Designing a minibinder against a bacterial growth inhibitor

Target, a bacterial growth inhibitor: MPNTIGSKFGDVVLVPFPFTDQTVSKKRPAVVVSSDAYHRDRPDVIVAAITSRIAKTAVSVGDVLIEDWREAGLVKASLIKPVFTTVEQRLILRKLGALQPTDLVALRTAIQQVIG

Starting binder: MSLAEARRLMRREGIDDPELYAIVRELYDLRERSAARPGGDGEEDRAAEDRFYDLAYRMTPRVGRILRARRRRRAR

A model of the two together, with the target as the first chain:
Amino acid sequence: MPNTIGSKFGDVVLVPFPFTDQTVSKKRPAVVVSSDAYHRDRPDVIVAAITSRIAKTAVSVGDVLIEDWREAGLVKASLIKPVFTTVEQRLILRKLGALQPTDLVALRTAIQQVIG
Amino acid sequence: MSLAEARRLMRREGIDDPELYAIVRELYDLRERSAARPGGDGEEDRAAEDRFYDLAYRMTPRVGRILRARRRRRAR
Repeated sequence: MPNTIGSKFGDVVLVPFPFTDQTVSKKRPAVVVSSDAYHRDRPDVIVAAITSRIAKTAVSVGDVLIEDWREAGLVKASLIKPVFTTVEQRLILRKLGALQPTDLVALRTAIQQVIG
Repeated sequence: MSLAEARRLMRREGIDDPELYAIVRELYDLRERSAARPGGDGEEDRAAEDRFYDLAYRMTPRVGRILRARRRRRAR
């Protein structure tokens, strides 16, 4: 089955919230954490949530504070949370940007700490 | 990338659309507003964030790719 959107690990994308194609009230950033191999065989992607509510959230195991958030396409300093959701690739609205090398290393480390 | 650089790049790629320029300018303004309020989490701050991502959605995929291309050449 052809993949109509080529998303890569570390791509920062815009998704509807809630994750449905029926009604879209808000658009939220998320980061792709699924591998290229996963995308070749499946019509979906796995994403991790991004939040800008840093002051209200203690930074814990699995959290990634994004250093290069401008290059990620975000409006302000943001945190990747270890909250994973599988979404159909067609629900990805736009690519906002991508994580830069330091943030990519941090994300891979966080996934290993949380998932294994 | 500065706003001026973004506009020059869009023009070089053949994009001459005042509405798209206005969207890109507002995206930059919203980032500046956010930088002026680093801990802001009130209703107006959340509304500005929602506006930013709504505008990012309205920006065409071609424009998004153009603006991202400069970063890709430097990030290896």

None of these binders has been made or tested; their structures and binding effects are all predictions.

1. We begin with R31E. In binder helix 2, R31 hydrogen-bonds to the backbone of target R70 and L74 and rests against R70 and V75. Predicted affinity after the change is greatly reduced, so the starting design remains the running best. No reliable bound pose emerges, probably because glutamate cannot donate the hydrogen bonds that arginine offers to backbone carbonyls.

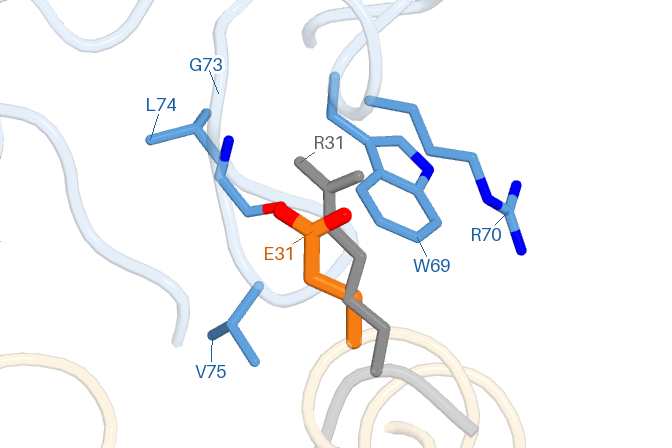
R31E laid onto the earlier pose near target R70, L74 and V75, with the old side chain gray, the new one orange and target residues blue. These views use one predicted model apiece and draw its polar contacts as dashes; the text goes by what most predictions agree on, which may be fewer bonds.

2. R31F+G40Y changes the same arginine and a loop glycine whose backbone hydrogen-bonds to target K76. In modelled binding, the pair makes the binder far inferior to the running best. The variant cannot be placed with confidence. Phenylalanine has no side-chain donors, and tyrosine may restrict the loop, so either could be responsible.

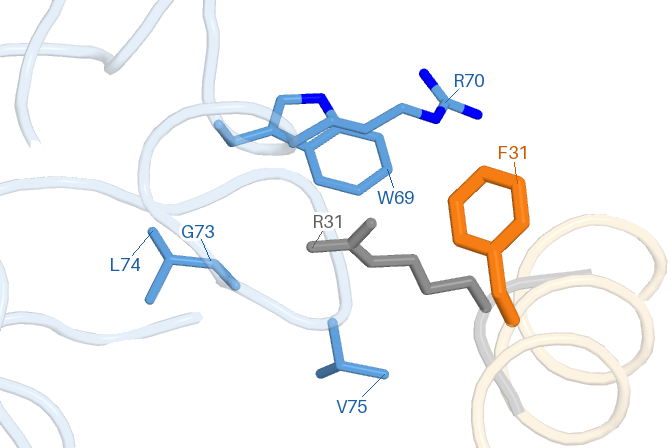
R31F laid onto the earlier pose beside target R70, L74 and V75.

3. Y28R replaces a helix 2 tyrosine with no lasting target contact. The mutant shows enhanced predicted binding and becomes the running best, so Y28R carries forward. R28 has no lasting contact either. Elsewhere, binder M1 gains a backbone hydrogen bond with target K95 and binder T60 meets target R94, while binder R68 loses its hydrogen bond and packing with K95. The benefit appears to be indirect.

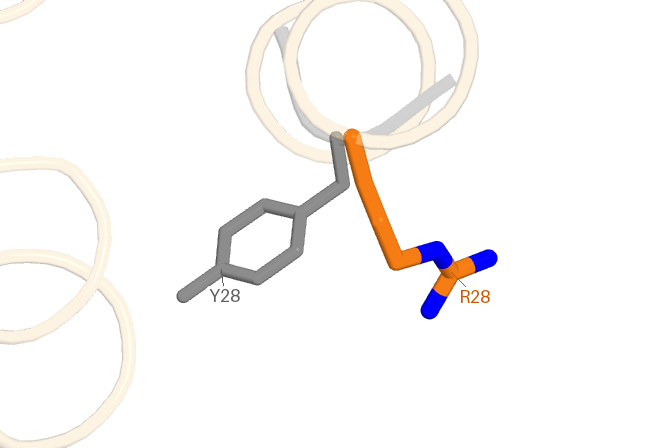
Y28R, with no target residue near enough to draw.

4. R37V+Y57W alters a loop arginine without a steady target partner and a helix 3 tyrosine that lies against target K27, L93 and R94, its backbone hydrogen-bonded to R94. The pair leaves the predicted hold looser than that of the running best. W57 keeps those contacts and binder D45 gains a salt bridge to target K76, but binder M1 and D54 lose their links to target K95 and K27. The larger ring may disturb its surroundings, though R37V could also contribute.

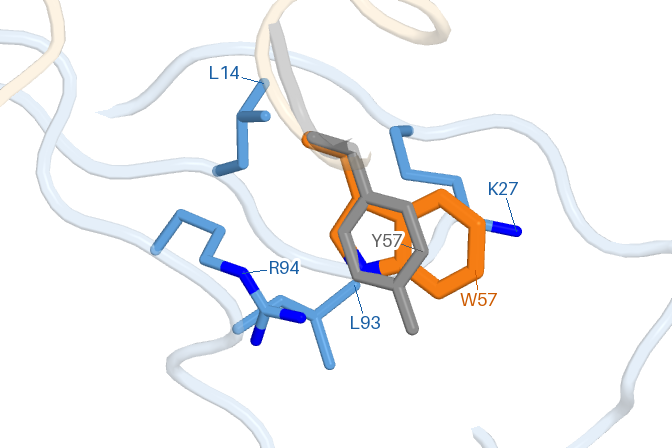
Y57W among target L14, K27, L93 and R94.

5. Y57R exchanges that same ring, beside target K27, L93 and R94, for a positive side chain. It yields a binder expected to grip far less firmly than the running best. No dependable pose is found. Arginine plausibly gives up aromatic packing while repelling the target's lysine and arginine.

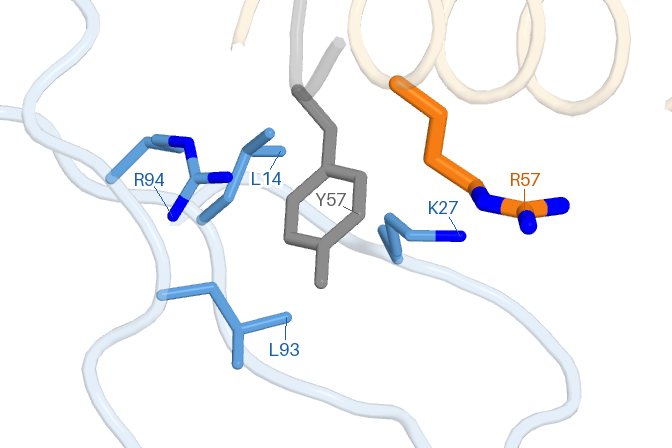
Y57R laid onto the earlier pose near target K27, L93 and R94.

6. F52M+A56N acts on helix 3, where F52 covers target L74 and V75 and A56 grazes target L96. Computed affinity after these changes falls far below that of the running best. M52 retains only V75, and N56 still grazes L96. Binder R31 loses its hydrogen bond and packing with target R70, and binder M1 its bond to target K95. The missing ring may have supported neighbouring contacts, but this variant does not separate the changes.

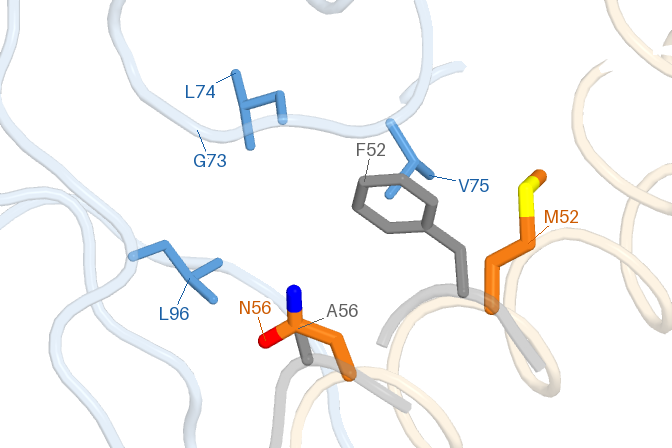
F52M+A56N beside target L74, V75 and L96.

7. E49R reverses the charge of a helix 3 glutamate that hydrogen-bonds to target S52 and touches target V75. It is predicted to make the binder far inferior to the running best. R49 keeps V75 but loses the S52 bond and sits near target R28; binder Y57 also loses its backbone bond to target R94. Trading a hydrogen bond for charge repulsion likely explains the drop.

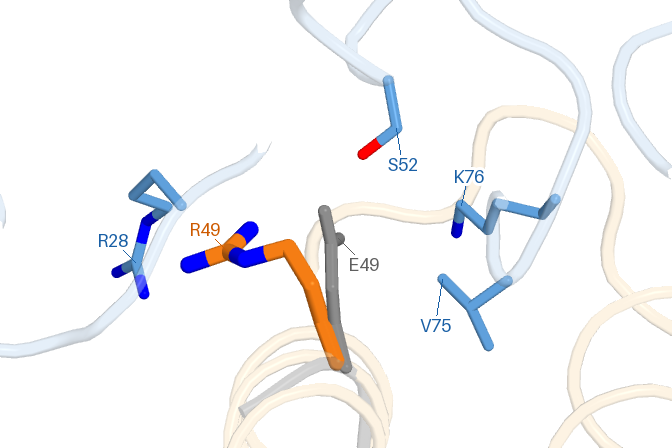
E49R near target R28, S52 and V75.

8. S2M enlarges a residue in the binder's N-terminal loop that only brushes target L96. In this mutant, modelled binding is diminished relative to the running best. M2 makes glancing contact with target K95 and L96, while binder M1 loses its backbone bond to K95. The long side chain may unsettle the terminus without adding useful packing.

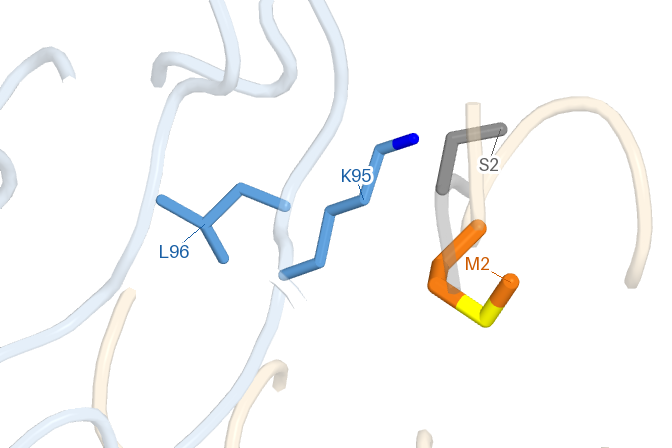
S2M beside target K95 and L96.

9. R37H changes the binder's loop arginine that has no steady target partner. It leaves the predicted hold about as it was, and the running best stays. H37 likewise makes no lasting contact, which suggests that this position contributes little directly.

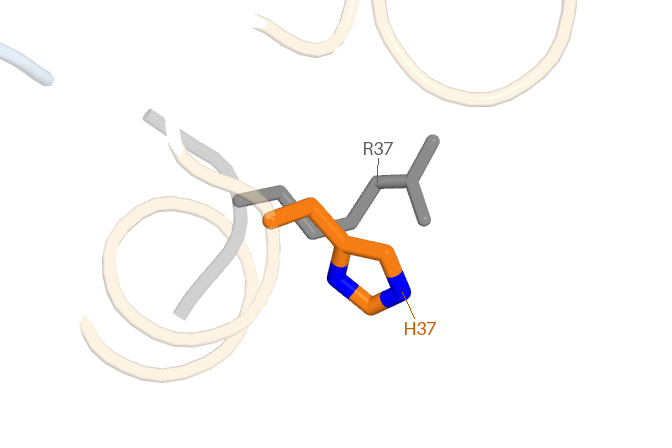
R37H, with no target residue close enough to show.

10. F52R+P61W removes the ring over target L74 and V75 along with a helix 3 proline that leans on target R94. The resulting binder is computed to grip far less firmly than the running best. It has no convincing pose. Putting a charge against two nonpolar residues is a likely cause, though this variant alone cannot assign the blame.

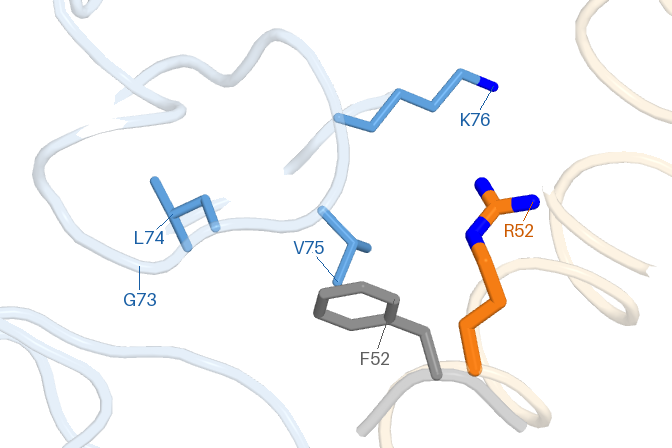
F52R near target L74, V75 and K76.

11. F52T puts a small, branched side chain in place of the ring covering target L74 and V75. Predicted affinity is sharply reduced from the running best. The pose shifts, and T52 reaches only V75. Binder D54 gains packing with target K27, but R31 and M1 of the binder lose the same contacts as in variant 6. Threonine seems too small to span the patch and keep the binder seated.

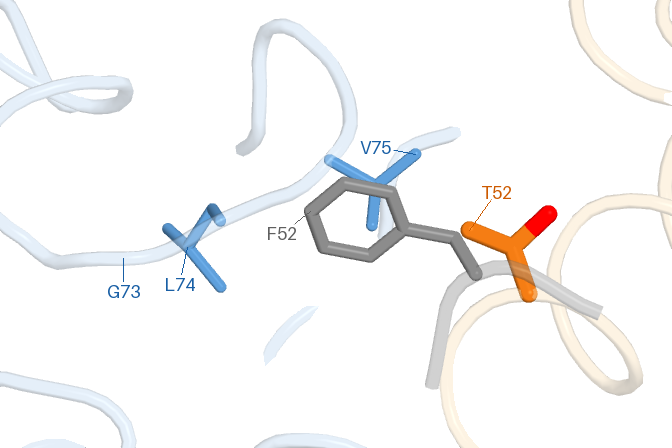
F52T beside target G73, L74 and V75.

12. P61W by itself replaces the proline against target R94. In modelled binding, it puts the binder on par with the running best, and it is not kept. W61 only skims R94, and binder Y57 loses its backbone bond there, while binder S2 gains one with target L96. These effects may cancel, and the result points to F52R as the main problem in variant 10.

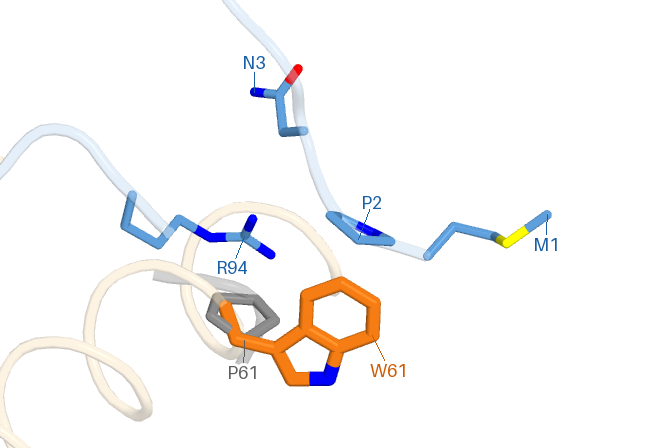
P61W near target M1, P2, N3 and R94.

13. R31L places a nonpolar side chain where arginine bonds to the backbone of target R70 and L74, close to the positive charge of R70. The mutant's predicted binding is greatly diminished against the running best. No trustworthy pose remains. Any relief from charge repulsion apparently fails to pay for the lost hydrogen bonds.

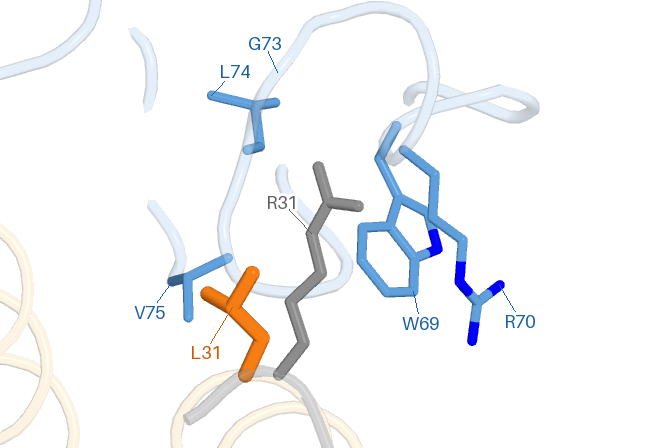
R31L laid onto the earlier pose near target R70, L74 and V75.

14. R31W puts a large ring at the same site, where arginine meets target R70, L74 and V75. It leaves the computed hold far looser than that of the running best. Again the placement is uncertain. Tryptophan has bulk and a hydrogen-bond donor, but presumably cannot reproduce the reach and geometry of arginine.

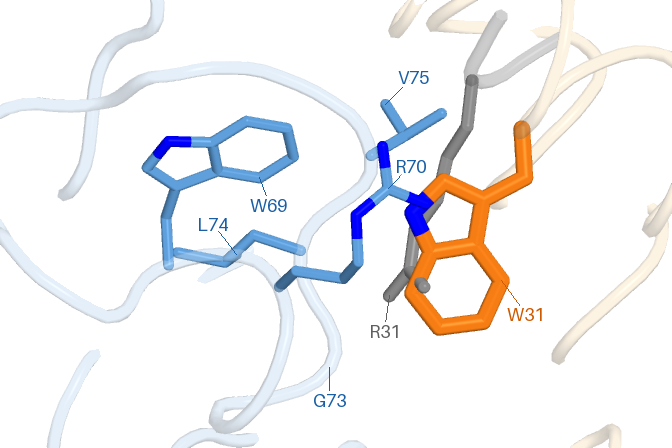
R31W beside target W69, R70, L74 and V75.

15. F52Y+Y57F adds a hydroxyl to the ring on target L74 and V75 and removes one from the ring on target K27, L93 and R94. This yields a binder expected to grip about as firmly as the running best, which stays in place. Both residues keep their contacts. Binder S2 gains a backbone bond with target L96, and binder S34 loses touch with target K76. The rings seem to matter more than the hydroxyls, although opposing effects could be hidden.

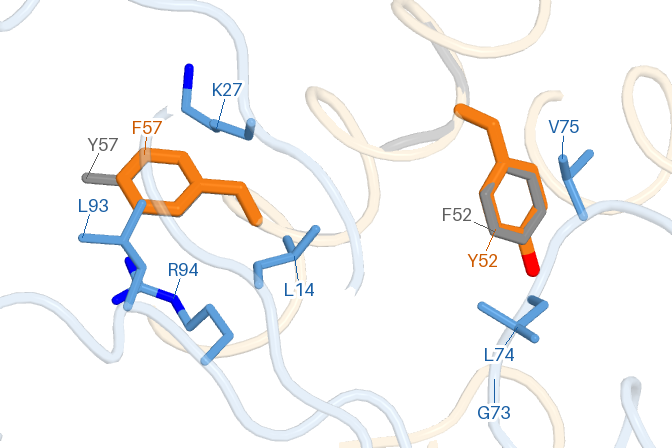
F52Y+Y57F among target K27, L74, V75, L93 and R94.

16. D54I replaces the helix 3 aspartate that forms a salt bridge with target K27. Predicted affinity after the change is much lower than for the running best. No reliable complex emerges. Isoleucine cannot pair with lysine, and this positive stretch of the target probably needs an acidic partner.

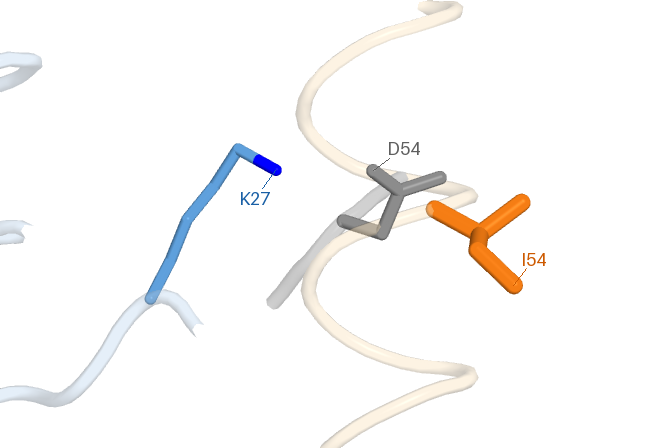
D54I laid onto the earlier pose beside target K27.

17. S2T+R70K changes the serine that brushes target L96 and the binder's own R70, in helix 3, which has no lasting target contact. In predicted binding, the pair makes the binder superior to the running best, and both changes are kept. T2 rests against target E71 and forms a backbone hydrogen bond with L96, while K70 has no steady partner. Threonine's added methyl group may help seat the terminus, but neither change is tested alone.

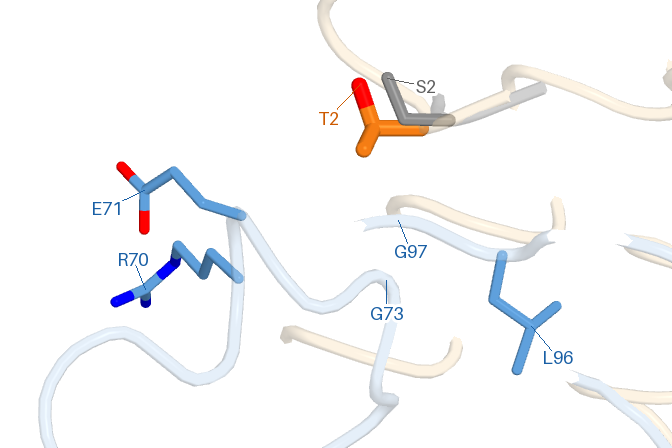
S2T near target E71, L96 and G97.

The overall best design is S2T+Y28R+R70K, with a confidently modelled interface and far better predicted binding than the start.

Final binder: MTLAEARRLMRREGIDDPELYAIVRELRDLRERSAARPGGDGEEDRAAEDRFYDLAYRMTPRVGRILRAKRRRRAR

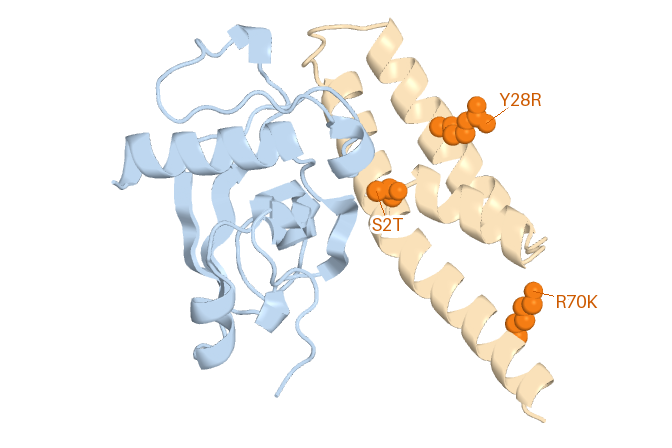
The final complex, with the target pale blue, the binder pale orange and the side chains changed by S2T+Y28R+R70K as orange spheres.

What does this target want from a binder? The predictions favor arginine at binder position 31, bonding to the backbone of target R70 and L74; acidic, aliphatic and aromatic replacements all fare poorly. They also favor six-membered aromatic rings at position 52, over target L74 and V75, and at position 57, against target K27, L93 and R94. Between them, binder Y53 lies on a broad nonpolar patch, though no variant tests it.

Around these rings, the predictions favor acidic side chains: binder E49 for target S52 and binder D54 for target K27. Binder D41 and D50 form further salt bridges whose importance is untested. At the margins, the favored design has arginine at 28 and threonine at 2, with its N-terminal backbone bonded to target K95 and L96. The changes to avoid are arginine at 49 or 57, a nonaromatic residue at 52, a nonpolar one at 54, and methionine at 2.